# Design review: a minibinder for a DUF4202 domain-containing protein

The target is a DUF4202 domain-containing protein.

Target sequence: MTDRTQQVIDAIDAANRADPRRDEGQPEALLYGQRMSAELERLMPEADALLRIAARGQHVERWILPRADYPQGRAGYLTWRRDLAAHHATRVGGFMEEAGFGAGEIATVGRMLRKEGIKRDPQVQALEDVICFVFLKWYFAPFAEKHEADKIARIVEKTAHKMSAPARARVLEEFDLPEDLAAAFRA

Starting binder sequence: GDSGMSKEEFEEILEEMEENPDNFSMDDFMDFFRFAAEAMEEGEDDEDIFELLLRFFLFILEYWRRRR

Every structure and outcome here is a computed prediction, and nothing has been measured in a lab.

## Contacts across the three binder helices

The first mutant is E9→D + R34→K. Bottom line: poorer predicted binding than the starting design, which remains the baseline. In binder helix 1, D9 keeps the hydrogen bond to the backbone of target G73 but no longer reaches Q72. In helix 2, K34 keeps the salt bridge to target E28 but gives up arginine's packing against F135 and Y139. Lysine lacks the flat guanidinium group that lies well against aromatic rings, though this pair alone cannot show which mutation matters.

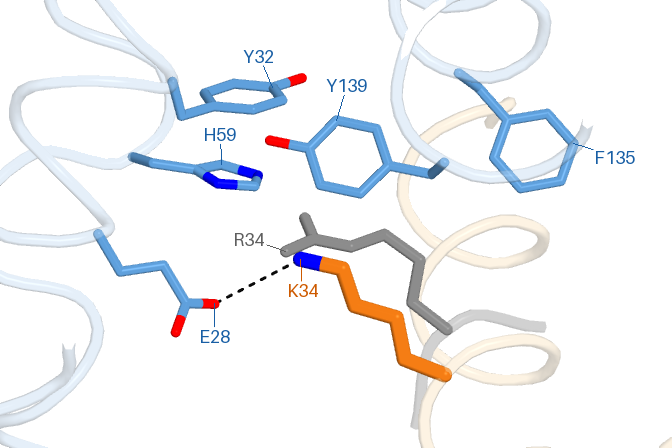
Binder R34→K near target E28, F135 and Y139, with the old side chain in gray, the new one in orange and target residues in blue. Here and below, any dashes link polar atoms that lie close in one sampled model; the text follows the consensus of the predictions, so the two can differ.

Engineered into the baseline, F57→G is predicted to loosen binding. F57, in binder helix 3, rests on a hydrophobic patch formed by target F135, L136 and F140. Glycine makes no lasting contact there, so lost packing is a plausible cost in this sequence.

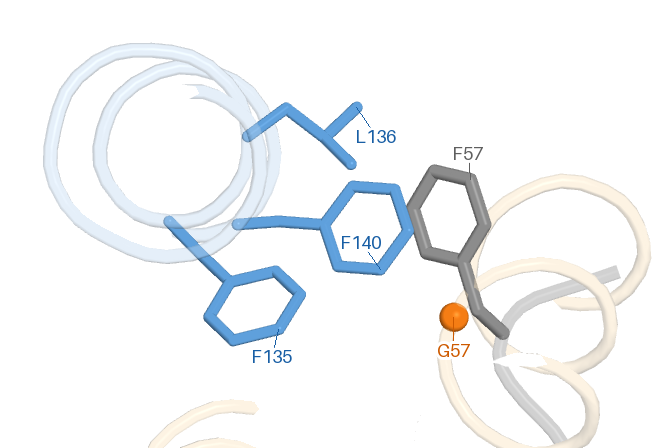
Binder F57→G beside target F135, L136 and F140.

E47→Y is a predicted loss for binding. Both side chains lie against target K151 from the start of helix 3, so packing does not explain the result. Removing a negative charge beside a lysine may be unfavorable, and binder R55 also ends up near the like-charged target K162.

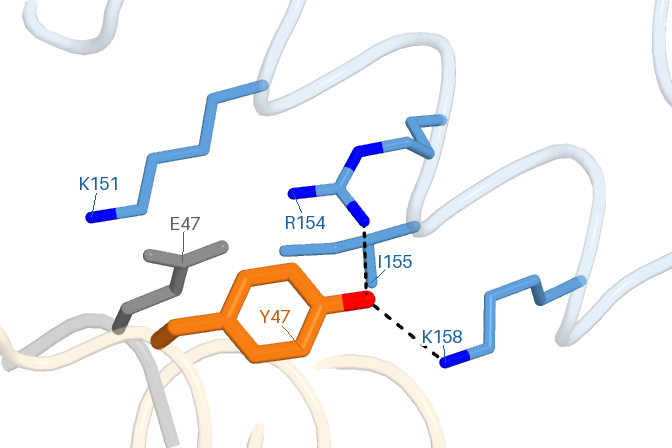
Binder E47→Y with target K151, R154, I155 and K158.

With E9→D alone, computed affinity stays about level with the baseline, and the mutation is not kept. The shorter acid still touches target G73, although it loses the Q72 contact and, in this model, the backbone hydrogen bond. That tolerance points to R34→K as the likelier liability in the first mutant.

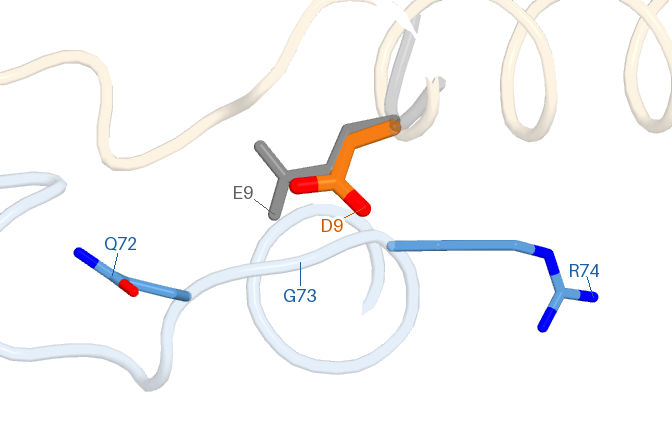
Binder E9→D next to target Q72, G73 and R74.

## The C-terminal half of helix 3

The W64→V mutation compromises predicted affinity. Binder W64 hydrogen-bonds to target D129 and lies across D129, C132 and F133. Valine is much shorter, has no side-chain donor, and holds no consistent contact with the target.

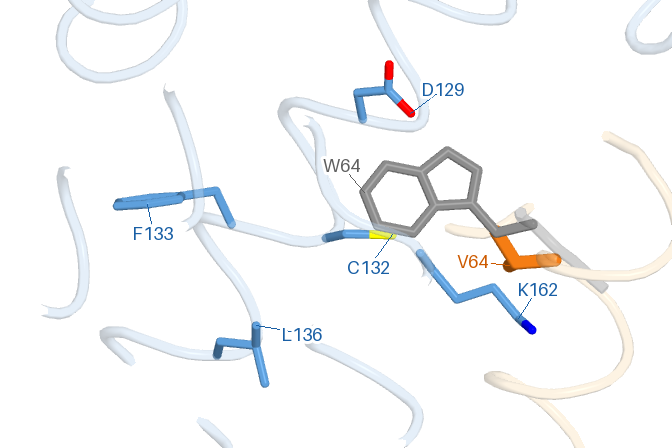
Binder W64→V facing target D129, C132 and F133.

Bottom line on E12→Q + W64→F: weaker binding in the model. F64 still meets target C132, but lacks the indole NH that bonds to D129 and also loses F133. In helix 1, Q12 only grazes target R74, where E12 packs and forms a salt bridge. Either mutation could account for the decline.

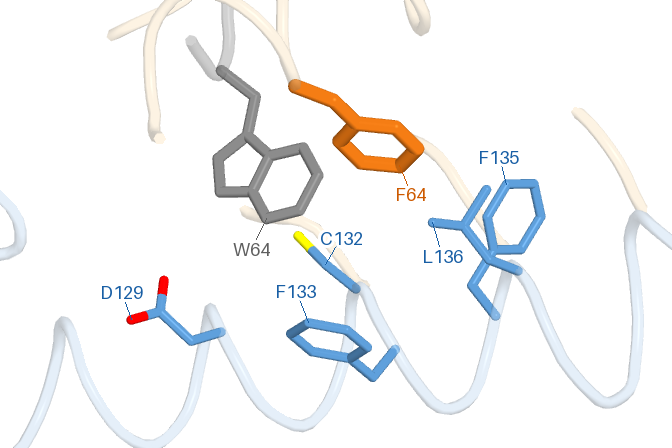
Binder W64→F with target D129, C132, F133 and L136.

Built into the baseline, F57→Y + R67→Q is expected to loosen binding. Binder Y57 retains target F140 but loses F135 and L136, perhaps because its hydroxyl fits the nonpolar patch poorly. Binder R67 lies against target I118 and pairs with E128, whereas neutral Q67 merely brushes Q125. The two effects cannot be separated.

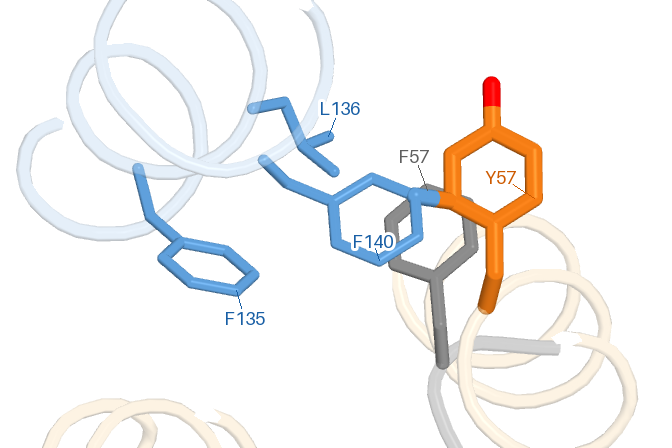
Binder F57→Y against target F135, L136 and F140.

W64→R is a loss for modelled binding. Arginine could in principle pair with target D129, but no such salt bridge appears and only the C132 contact remains. Together with the valine and phenylalanine mutants, this suggests that the site favors tryptophan's combination of a broad ring and a well-placed donor. The starting design is still the baseline.

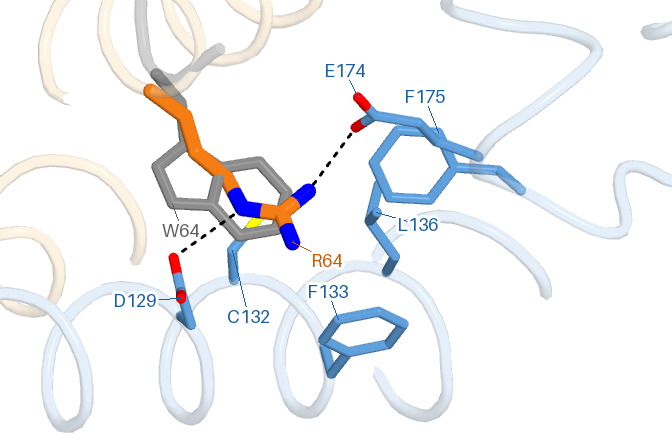
Binder W64→R near target D129, C132, F133 and E174.

## The hydrophobic face around target F140 and F143

The M40→Y + L54→I mutant's predicted affinity rises above the baseline, and both mutations are carried forward. In helix 2, Y40 keeps methionine's contact with target F143 and extends to H147. In helix 3, I54 keeps leucine's contacts with target F140 and I155 and adds I152. Binder E41 also settles against F143. Fuller coverage of this largely nonpolar face is a reasonable explanation, but neither mutation is tested alone.

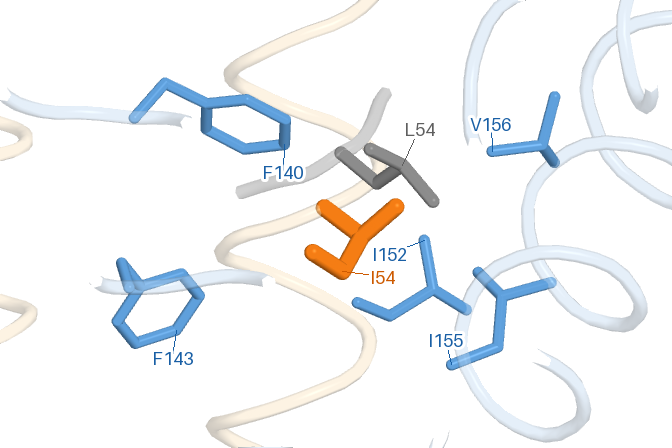
Binder L54→I among target F140, F143, I152 and I155.

On this new baseline, F57→G boosts predicted affinity and is kept, reversing its effect in the starting design. Binder F57 here contacts target F135, L136, F140 and L181, while glycine only skims F135 and F140, so the local contacts do not explain the gain. Elsewhere, binder M26 picks up target I131 and C132, and binder M30 trades target C132 for Y32. With Y40 and I54 present, removing the ring may let the helices seat differently. A mutation's outcome in one background need not carry over to another.

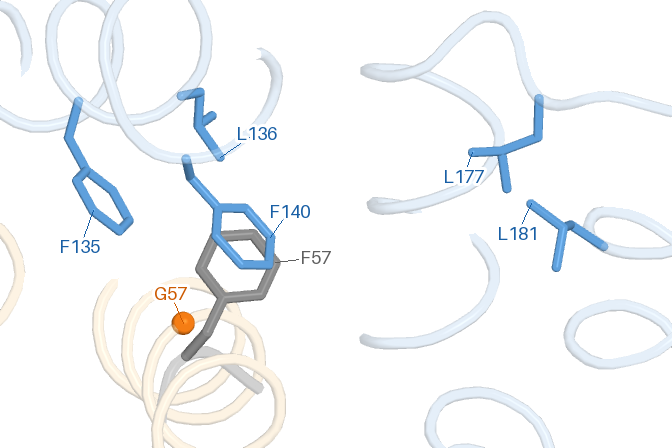
Binder F57→G with target F135, L136, F140, L177 and L181.

## Helix 1 at the target's G73 loop, and the middle of helix 3

Bottom line on E9→Q + M17→V: poorer predicted binding. In the current baseline, binder E9 forms a salt bridge with target R67, lies against Q72 and G73, and bonds to the G73 backbone. Neutral Q9 retains only a faint touch on Q72, and binder E12 and I13 lose their packing against target R74 and Y77, respectively. V17 gives up just a marginal contact with Y77, which makes position 9 the stronger suspect.

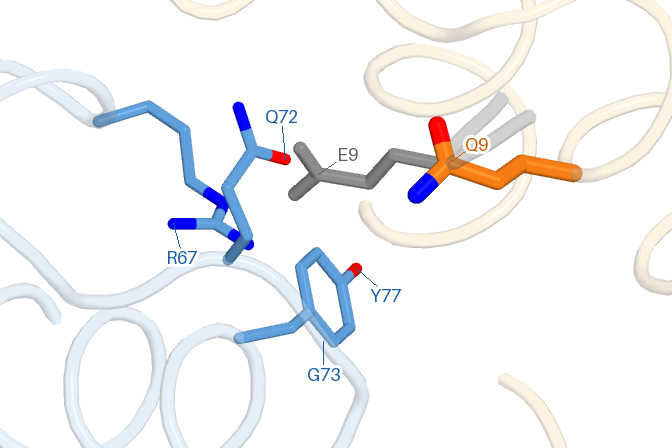
Binder E9→Q near target R67, Q72, G73 and Y77.

Engineered into the baseline, D2→S + L58→M roughly preserves predicted binding and is not kept. Binder position 2, in the N-terminal loop, has no stable target contact in either form. In helix 3, L58 sits against target F140 and T159, while M58 just grazes F140. A salt bridge gained between binder R67 and target E128 may offset the lighter packing.

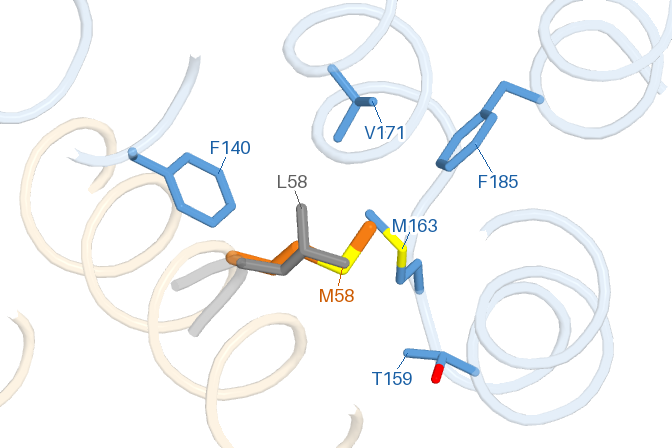
Binder L58→M with target F140, T159, M163 and F185.

E9→L is a large predicted loss for binding. Leucine lies against target G73 and R74, but its side chain can neither pair with target R67 nor bond to the G73 backbone. Other contacts also slip, including binder F24 on target L78. Aspartate is tolerated in the earlier baseline, whereas the mutants carrying glutamine or leucine decline, so negative charge appears to be what this position needs.

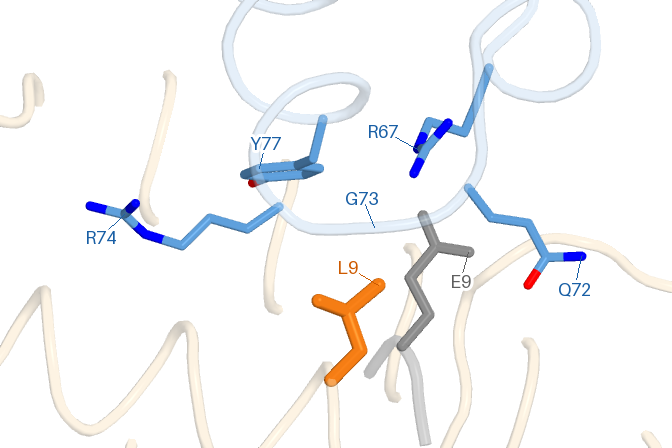
Binder E9→L beside target R67, Q72, G73 and R74.

## Helix 2 and the basic patch around target R62 and R81

The M26→Y + D31→W mutant's computed affinity sinks far below the baseline. Binder D31 forms salt bridges with target R62 and R81. Tryptophan touches more of the target, spanning H59, R62, W80, R81 and L84, but cannot balance those charges, and binder R34 now sits close to the positive R62. Y26 keeps its packing and backbone bond with target E128 but loses methionine's contacts with I131 and C132. The added surface apparently cannot make up for the lost charge pairing, the lost methionine fit, or both.

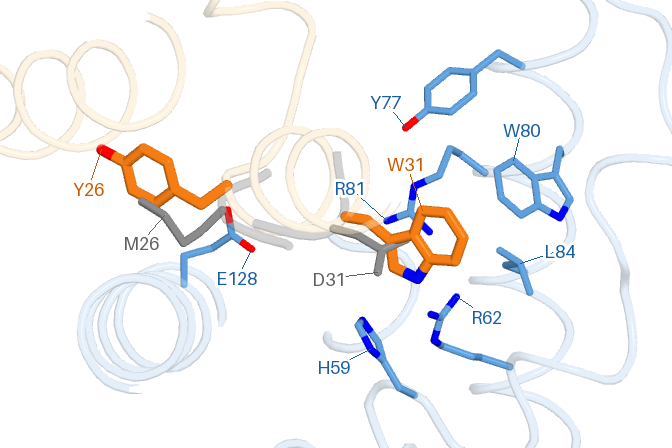
Binder M26→Y + D31→W with target H59, R62, W80, R81 and E128.

The D27→E + R34→H + L61→V combination severely compromises predicted affinity. Binder E27 keeps aspartate's bonds to target Q58, H59, R81 and E128 and adds salt bridges to R62 and K115, so its contacts offer no explanation. H34 loses arginine's packing against target Y139, and the smaller V61 in helix 3 keeps target L136 and F175 but loses F140. Binder R65 also approaches the like-charged target R170. The loss at position 34 echoes the first mutant, but no single mutation can be blamed.

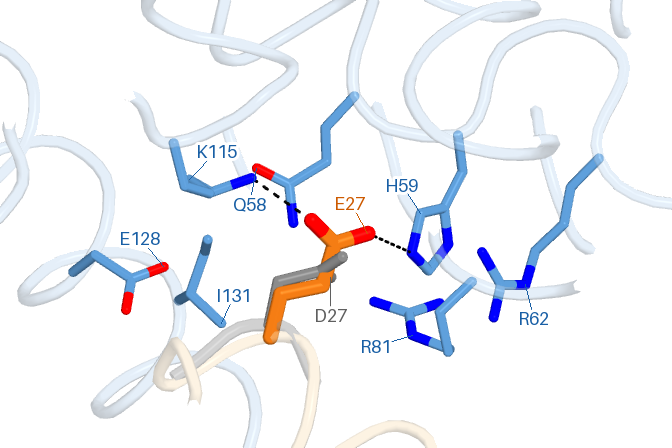
Binder D27→E among target Q58, H59, R62, R81 and K115.

Bottom line on F35→D + R55→S + Y63→W: improved predicted binding, and all three mutations are kept. Binder position 35 exchanges packing against target R67 and W80 for a salt bridge with R62, and binder D27 gains one with target K115. In helix 3, S55 touches target I155 and T159 as lightly as arginine does, and W63 brushes target E128 where tyrosine has no regular contact. Another acid facing the basic patch is an appealing explanation, although binder R34 also moves near R62 and the mutations are not tested separately.

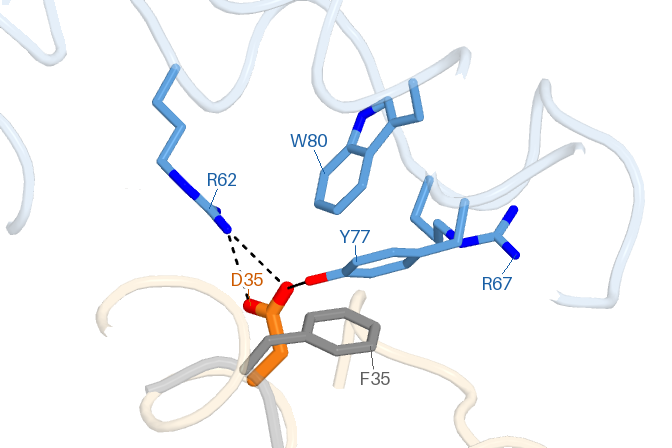
Binder F35→D near target R62, R67, Y77 and W80.

## The interface as a whole

The best design is the starting sequence with F35→D + M40→Y + L54→I + R55→S + F57→G + Y63→W. It is predicted to bind far better than the start, and its interface is modelled with confidence.

Final binder sequence: GDSGMSKEEFEEILEEMEENPDNFSMDDFMDFFRDAAEAYEEGEDDEDIFELLISFGLFILEWWRRRR

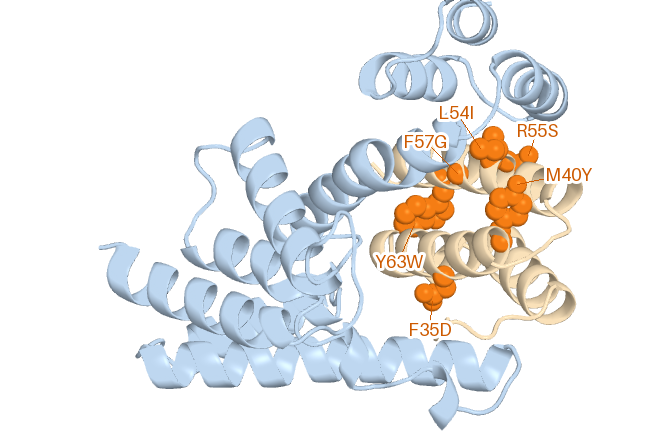
The final complex, with the target in pale blue, the binder in pale orange and side chains that differ from the start as orange spheres.

The predictions favor acidic side chains opposite the target's basic residues. In helix 2, binder D27, D28, D31 and D35 collectively pair with target R62, R81 and K115. In helix 1, binder E9 engages target R67 and the G73 backbone, while binder E12 and E16 face target R74. The clearest evidence is at position 9, where leucine alone causes a large predicted loss.

Along the target's nonpolar face, the models favor hydrophobic side chains that fit together. Binder M26 and M30 cover target I131 and F135, while binder F33, Y40, F50, I54 and L58 cover the surface around target F140, F143 and I155. Glycine at binder position 57 is favored with Y40 and I54 in place and disfavored in the starting sequence. Position 64 does best with tryptophan, which bonds to target D129 while covering C132. On less direct evidence, position 34 does best with arginine, which reaches both target E28 and Y139.

The predictions argue against removing the charge at binder E9, putting tyrosine at E47, or replacing W64. Changes at binder M26, D27, D31, R34 and L61 call for caution, since each is part of a combination with a large predicted loss. Extra bulk or extra contacts alone are no reliable sign of better predicted binding.